# Designing a minibinder for ThiS

The target is the sulfur carrier protein ThiS from Marinomonas.

Target sequence: MNIILNDEAFHFAGGTLLDLLAVLGKPIEGVAIAINQSIVPKSIWAETLLETDAQVFIFESIAGG

Starting binder, 90 residues: FNKQDVKDLVQIGLNLVIELANLPKSEIKRRKRIIRGMRLIKNYLKEEVRQSEDARQVVIEQIEEIKKKYPGDDKPIKDYIRMLEKIVNQ

Predicted starting complex, target first:
Amino acid sequence: MNIILNDEAFHFAGGTLLDLLAVLGKPIEGVAIAINQSIVPKSIWAETLLETDAQVFIFESIAGG
Amino acid sequence: FNKQDVKDLVQIGLNLVIELANLPKSEIKRRKRIIRGMRLIKNYLKEEVRQSEDARQVVIEQIEEIKKKYPGDDKPIKDYIRMLEKIVNQ
């Protein structure tokens, strides 16, 4: 499926927000995610399924060290 | 609501504020992504506080923690604290 990740088309094999982070090689610590302009809190990432054309924004703070 | 989710987002917002303050103006894309993230976190916290007194108390506790950790007059952090205070006092 195709999603819109940080304003760019991205091919994703499907799955949850947690699966997306794993594909991107991103940590869960210090990361916030929004779908369609709404923050999705970390506690529900493992059960939040992505849909075709979802607008996903991932923001992460720079971890010191 | 989840108490730890709220705590995590307040802390991420603080870290984004600190990063933005130290980021050169030439970092256009990173600055824009940070500003969007901060706006989305603000909107989330406003909604959670509106819906739940317990969420409001979590944010109040986070304000006190930030003030203890950053007692100085750092303007970006002071502005972030003021934003959080507006959210809890609406």

Every structure and binding outcome here comes from prediction, and nothing was measured.

## Helix 2 and the target's strands

Q: In the starting design, our first incumbent, Arg36 of binder helix 2 forms a salt bridge with target Asp7 and rests against target Phe57. Is the p.Arg36Leu mutant a gain, a loss or neutral for binding?

A: A predicted gain, and it becomes the incumbent. Leucine gives up the salt bridge but contacts both Phe57 and Phe59. Binder Arg33 also reaches Phe59, while binder Leu16 leaves target Ser61. Better nonpolar coverage of the aromatic rings probably accounts for the improvement.

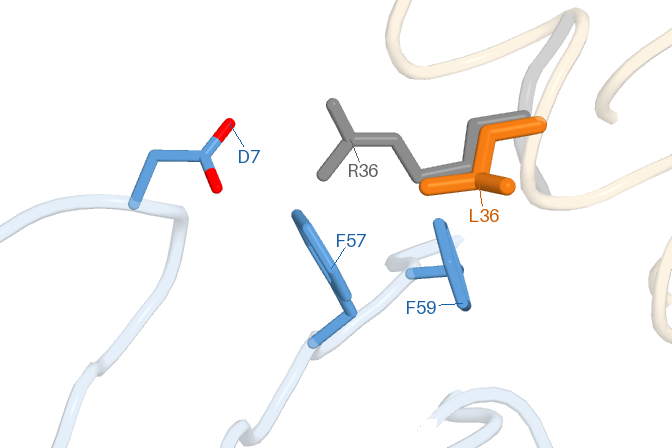
The p.Arg36Leu replacement beside target Asp7, Phe57 and Phe59, with the old side chain gray, the new one orange and target residues blue. Here and below, any dashes link polar atoms that lie close in one sampled model; a bond that most other predictions lack is treated as absent in the text.

Q: Leu40, a turn along the same helix, touches target Gln37, Ile39 and Phe59. Should p.Leu40Phe be considered a downgrade from the incumbent?

A: No, it is predicted to be a lateral move, and Leu40 stays. The ring keeps those partners and adds target Ala34. Leucine apparently covers this patch well enough already.

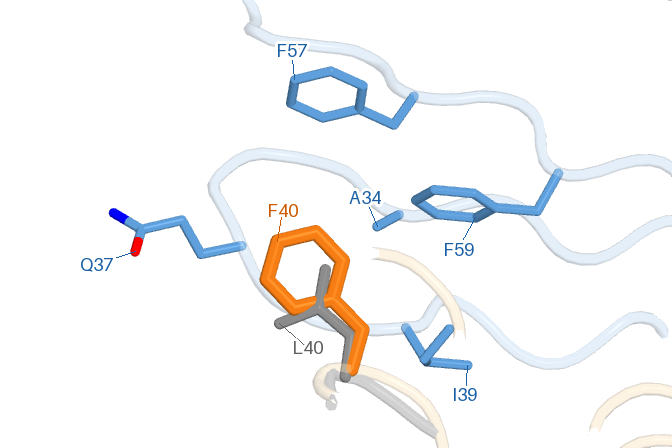
The p.Leu40Phe replacement with target Ala34, Gln37, Ile39, Phe57 and Phe59.

Q: Binder Leu36 lies against target Phe57 and Phe59. How does p.Leu36Lys alter the interaction?

A: The predicted interaction is diminished, so Leu36 is kept. Lysine touches both rings too, and the contacts alone do not explain the drop. It may be costly to bring a charge to this nonpolar surface without forming a salt bridge.

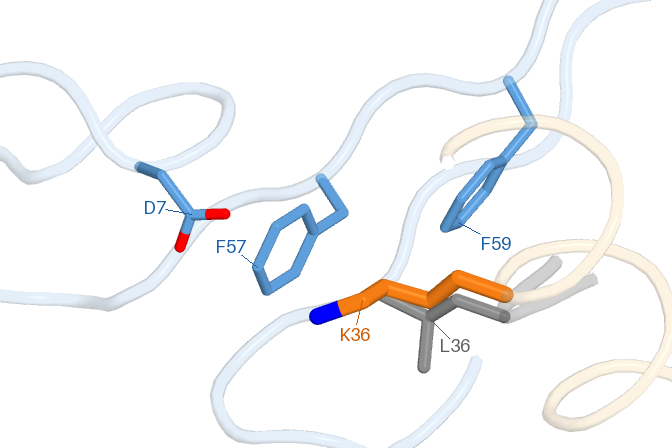
The p.Leu36Lys replacement with target Asp7, Phe57 and Phe59.

## Around the target's Ile39–Ser43 loop

Q: Asp5, in binder helix 1, sits against target Pro41 and Ser43 and hydrogen-bonds to both the backbone and side chain of that serine. Is p.Asp5Leu a gain, a loss or neutral?

A: A large predicted loss, and the mutant is dropped. Leucine retains only Pro41. Binder Asn2 loses Ser43, and binder Arg33 and Leu36 both come off Phe59. Leucine's side chain cannot hydrogen-bond, and these distant changes suggest that the bonds to Ser43 help position the whole binder.

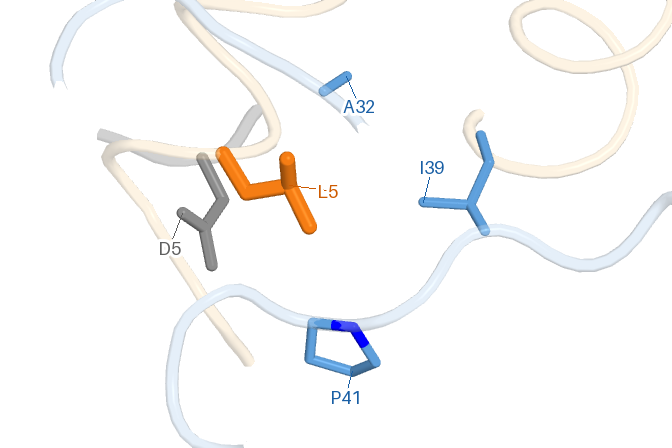
The p.Asp5Leu replacement with target Ala32, Ile39 and Pro41, the old binder laid onto the new pose.

Q: Tyr44, in binder helix 2, covers target Ile39 and Pro41. Would p.Tyr44Trp be a downgrade?

A: No, the prediction is essentially level, and Tyr44 remains. Tryptophan meets the same residues, and binder Ile41 now touches Ile39 as well. Either aromatic ring seems to provide a suitable face for this nonpolar part of the loop.

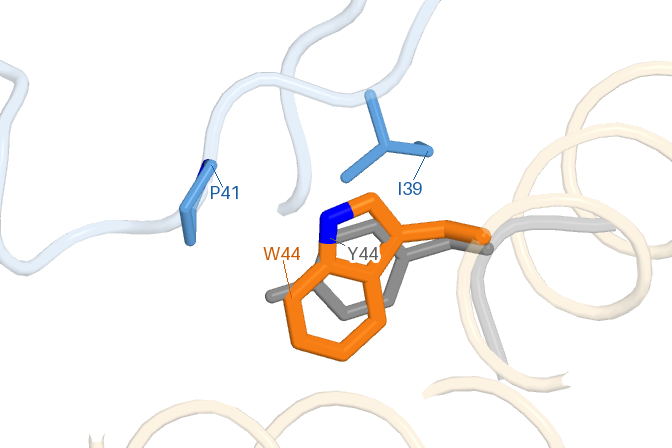
The p.Tyr44Trp replacement with target Ile39 and Pro41.

Q: Farther along helix 2, binder Glu47 has no lasting contact with the target. What does p.Glu47Arg do to the interaction?

A: It leaves the predicted interaction about the same and is not adopted. Arginine finds no partner on the target either, which is probably why reversing the charge matters so little.

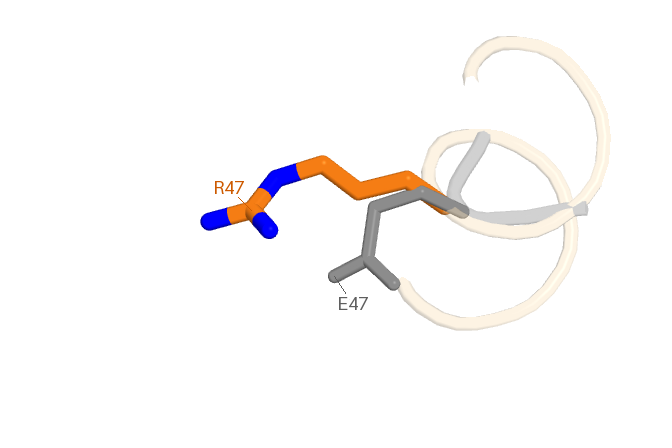
The p.Glu47Arg replacement, with no target residue near enough to be drawn.

## The aromatic patch and the serine loop

Q: The incumbent's Leu36 spans target Phe57 and Phe59. Does p.Leu36Ala count as a gain, a loss or neutral?

A: A loss in predicted binding, so leucine stays. Alanine loses Phe57 and only grazes Phe59. A methyl group is nonpolar but evidently too short to cover the rings.

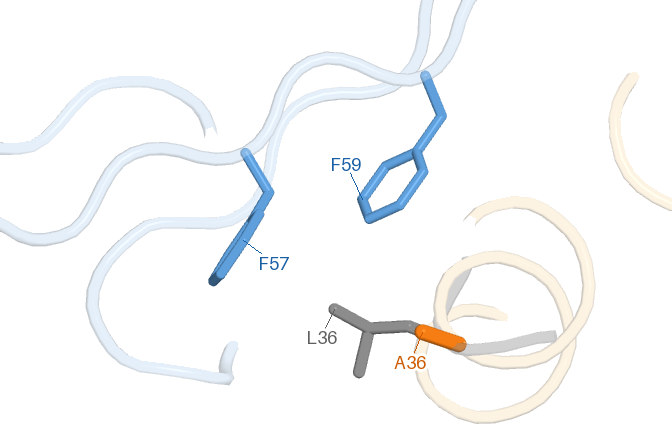
The p.Leu36Ala replacement with target Phe57 and Phe59.

Q: Binder Asp5 touches target Pro41 and hydrogen-bonds to target Ser43. Is p.Asp5Gln a downgrade from the incumbent?

A: Yes, a large predicted downgrade, and Asp5 is retained. Glutamine touches Pro41 and Lys42 and bonds to the Lys42 backbone, abandoning Ser43. Binder Asp8 gains contact and a backbone hydrogen bond with target Gly30, and binder Ile12 reaches Phe59. However, binder Asn2, Leu9 and Leu36 lose Ser43, Ile39 and Phe59, respectively. Polarity alone appears insufficient, and aspartate's shorter reach or its charge may be what suits Ser43.

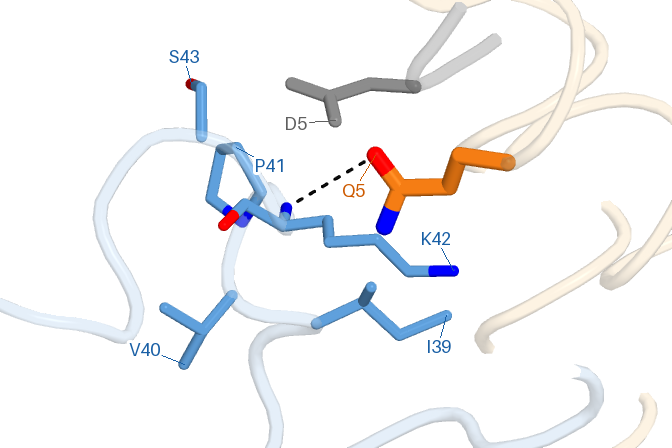
The p.Asp5Gln replacement with target Ile39, Val40, Pro41, Lys42 and Ser43.

## Along helix 1

Q: Binder Asn15 touches and hydrogen-bonds to Ser61, in a target loop. How does p.Asn15Leu change the interaction?

A: Predicted binding is essentially unaltered, and the incumbent stands. Leucine loses the hydrogen bond and only brushes Ser61. The bond may be worth little because water can satisfy the same polar groups.

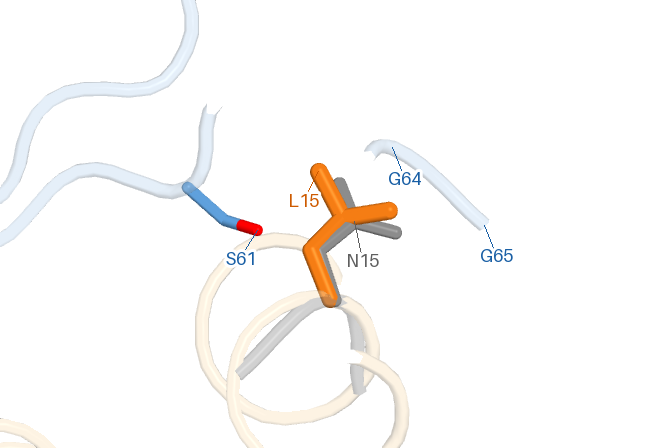
The p.Asn15Leu replacement with target Ser61, Gly64 and Gly65.

Q: In the incumbent's model, binder Asp8 makes only glancing contact with target Lys42. Is p.Asp8Glu a gain, a loss or neutral?

A: Neutral in the prediction, so Asp8 stays. The longer glutamate forms a salt bridge with Lys42 and a hydrogen bond to the backbone of target Gly30. These may only just repay the cost of immobilizing a flexible side chain and displacing its water.

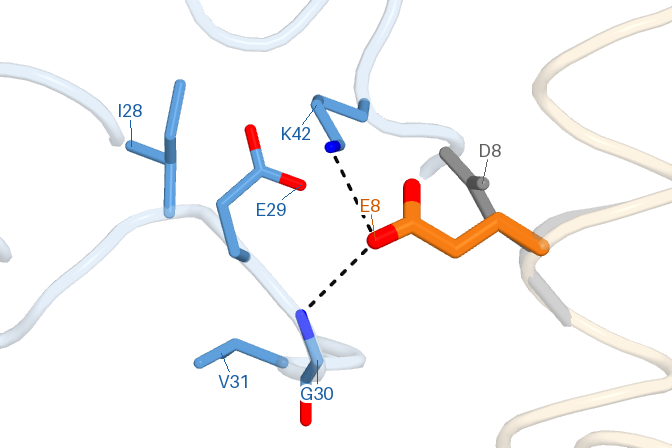
The p.Asp8Glu replacement with target Ile28, Glu29, Gly30, Val31 and Lys42.

Q: Should p.Asn15Gly, which removes the binder side chain that hydrogen-bonds to target Ser61, be considered a downgrade?

A: No, it is a lateral move in predicted binding and is not carried forward. Glycine scarcely reaches Ser61. Together with the leucine mutant, this suggests that the side chain at position 15 contributes little.

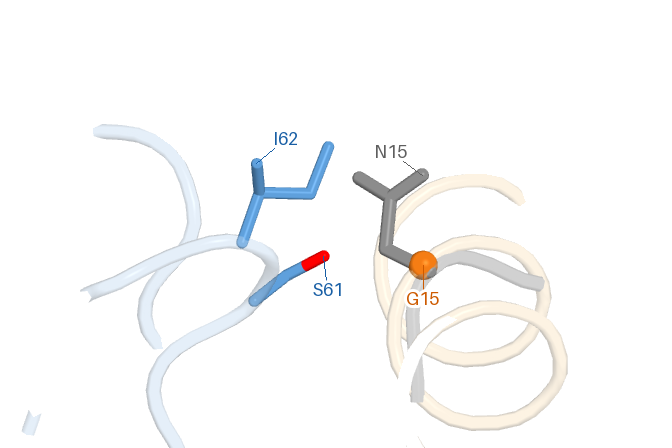
The p.Asn15Gly replacement with target Ser61 and Ile62.

Q: Binder Ile12 nestles against target Gly30, Val31 and Ala32, where a loop enters a strand. How does p.Ile12Ser affect the interaction?

A: The computed interaction is diminished, and Ile12 is kept. Serine loses Gly30 and only skims Val31 and Ala32. New contacts from binder Leu16 to Phe59 and binder Ile41 to Ile39 do not compensate. These small and nonpolar target residues probably need a bulky hydrophobic partner to fill the space against them.

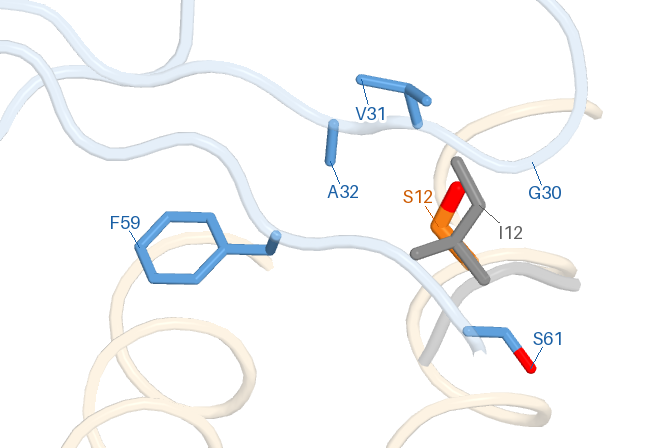
The p.Ile12Ser replacement with target Gly30, Val31, Ala32, Phe59 and Ser61.

## Contacts near target Phe59 and Ser43

Q: Arg33, in binder helix 2, touches target Asn6 and Phe59 and hydrogen-bonds to Asn6. Is p.Arg33His a gain, a loss or neutral?

A: A predicted gain, and this mutant, which also carries Leu36, becomes the incumbent. Histidine leaves Asn6, keeps Phe59 and hydrogen-bonds to the backbone of target Ile58. Its compact ring probably suits the site because it can lie against an aromatic neighbor while bonding to a strand, with less flexibility to lose than arginine.

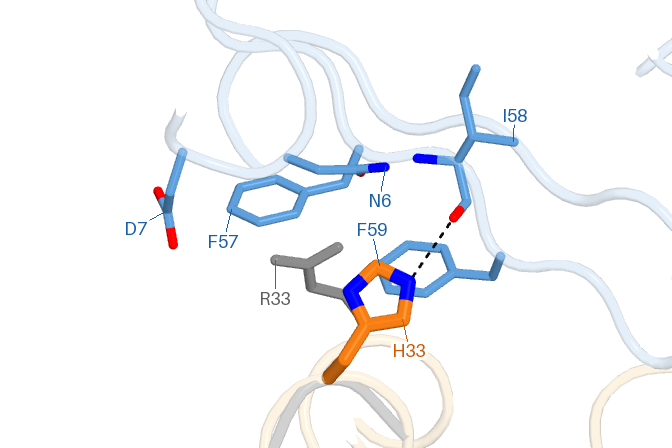
The p.Arg33His replacement with target Asn6, Asp7, Phe57, Ile58 and Phe59.

Q: With His33 in place, binder Leu36 still contacts target Phe57 and Phe59. Would restoring the original residue, p.Leu36Arg, be a downgrade?

A: No, it is predicted to be a lateral move, and Leu36 remains. Arginine recovers the salt bridge to target Asp7 and now touches both rings, whereas in the starting design it missed Phe59. Leucine's advantage thus seems to depend on the neighbor at position 33. Covering both rings may be what counts, with a charge tolerated when it has a partner, which the lysine lacked.

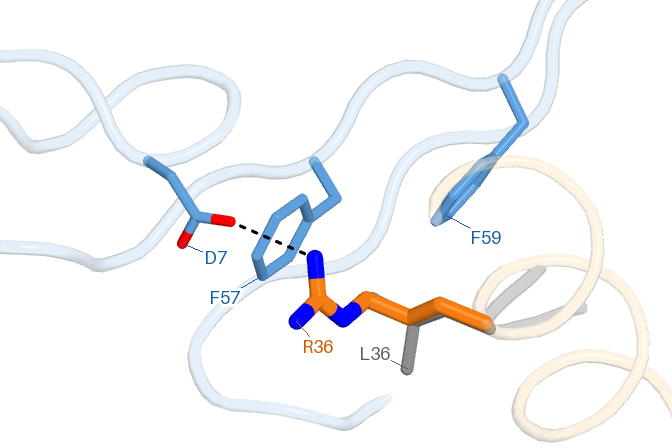
The p.Leu36Arg replacement with target Asp7, Phe57 and Phe59.

Q: Binder Asp5 still touches target Pro41 and hydrogen-bonds to target Ser43. How does p.Asp5Gln alter the interaction now that His33 is present?

A: The predicted interaction is greatly diminished, and the mutant is discarded. Glutamine keeps Pro41 but again trades Ser43 for a bond to the Lys42 backbone. Binder Asn2 loses Ser43 and binder Tyr44 loses Pro41, although His33 picks up target Asn6. The bonds to Ser43 appear important in both backgrounds.

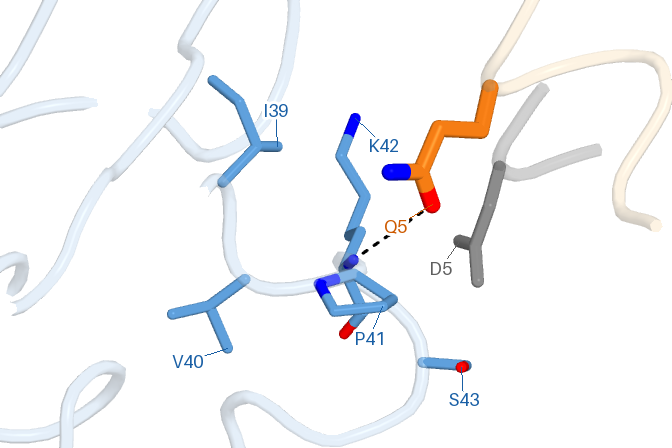
The p.Asp5Gln replacement in the His33 binder, with target Ile39, Val40, Pro41, Lys42 and Ser43.

## The rim and the outer surface

Q: Asp79, in binder helix 4, makes no persistent contact with the target. Is p.Asp79Asn a gain, a loss or neutral?

A: Neutral for predicted binding, so Asp79 stays. Asparagine also remains clear of the target, and the charge is presumably too remote for its removal to matter.

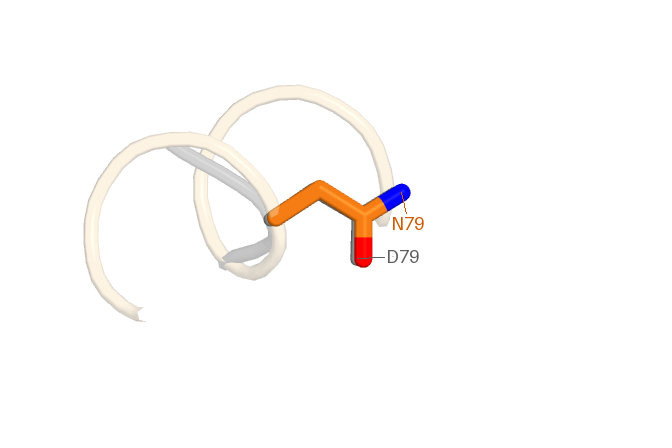
The p.Asp79Asn replacement, with no target residue within drawing range.

Q: Binder Glu47 still has no regular partner on the target. Is p.Glu47Arg a downgrade from the His33 incumbent?

A: No, the prediction is again about level, and Glu47 is kept. Arginine does not engage the target here either, so the interface appears indifferent to the sign of this charge.

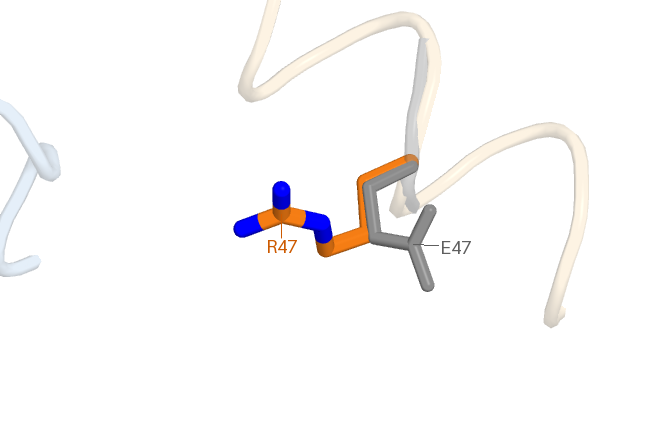
The p.Glu47Arg replacement in the His33 binder, with no target residue close enough to show.

Q: In this incumbent, binder Asn15 rests against target Ser61 without a hydrogen bond. What does p.Asn15Ser do to the interaction?

A: It leaves predicted binding much as it was, and Asn15 remains. Serine keeps the contact and adds a hydrogen bond to Ser61. Since neither losing nor gaining such a bond shifts the outcome, it probably carries little weight.

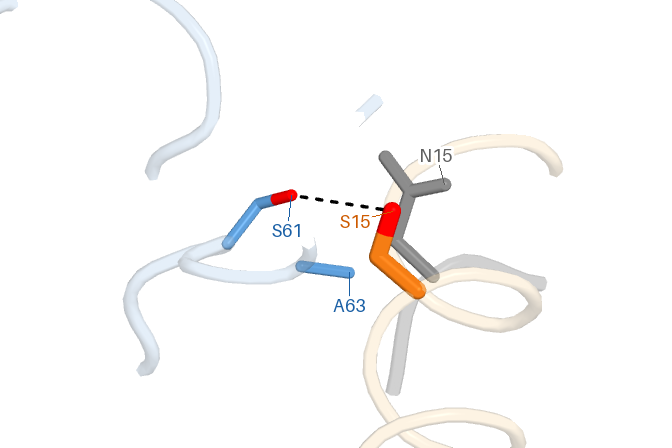
The p.Asn15Ser replacement with target Ser61 and Ala63.

Q: Asp74 lies in a binder loop and does not engage the target. Is p.Asp74Tyr a gain, a loss or neutral?

A: It is predicted to be neutral and is not adopted. Tyrosine makes no lasting target contact, so its ring presumably has nothing on ThiS to bury.

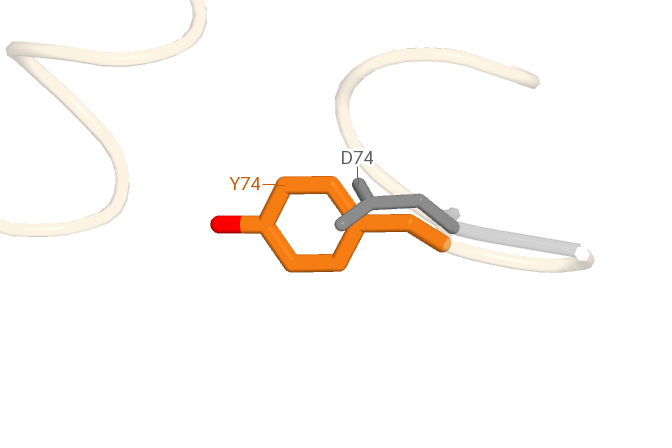
The p.Asp74Tyr replacement, with no target residue nearby to draw.

## What ThiS wants from a binder

The best design is p.Arg33His + p.Arg36Leu. Its interface is modelled with confidence, and it is predicted to bind far better than the starting design.

Final sequence: FNKQDVKDLVQIGLNLVIELANLPKSEIKRRKHIILGMRLIKNYLKEEVRQSEDARQVVIEQIEEIKKKYPGDDKPIKDYIRMLEKIVNQ

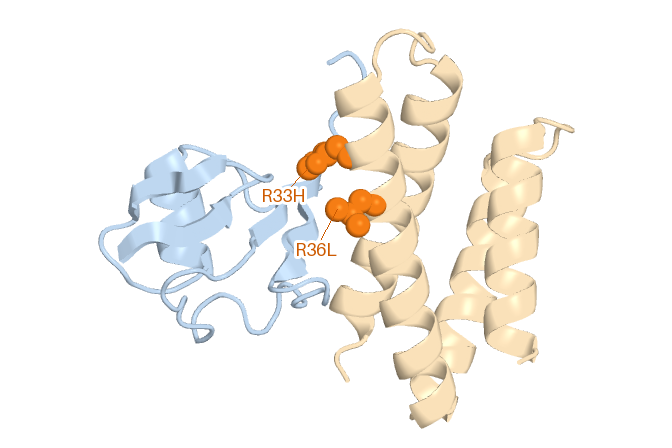
The whole final complex, with the target pale blue, the binder pale orange and the side chains that differ from the start as orange spheres.

The predictions favor aspartate at binder position 5, hydrogen-bonded to target Ser43, and a bulky nonpolar residue such as isoleucine at 12, against target Gly30, Val31 and Ala32. On the target's aromatic patch, they favor histidine at 33, bonded to the Ile58 backbone, and a side chain at 36 that covers Phe57 and Phe59. Leucine serves there, as does a salt-bridged arginine when His33 is present.

Around target Ile39, leucine or phenylalanine at binder position 40 and tyrosine or tryptophan at 44 are predicted to do about equally well. Extra polar bonds from positions 8 and 15 bring no clear benefit, nor do the replacements tried away from the target at 47, 74 and 79.

The changes to avoid, by these predictions, are serine at 12, alanine or lysine at 36 and, above all, replacements at 5 that give up the hydrogen bonds to target Ser43.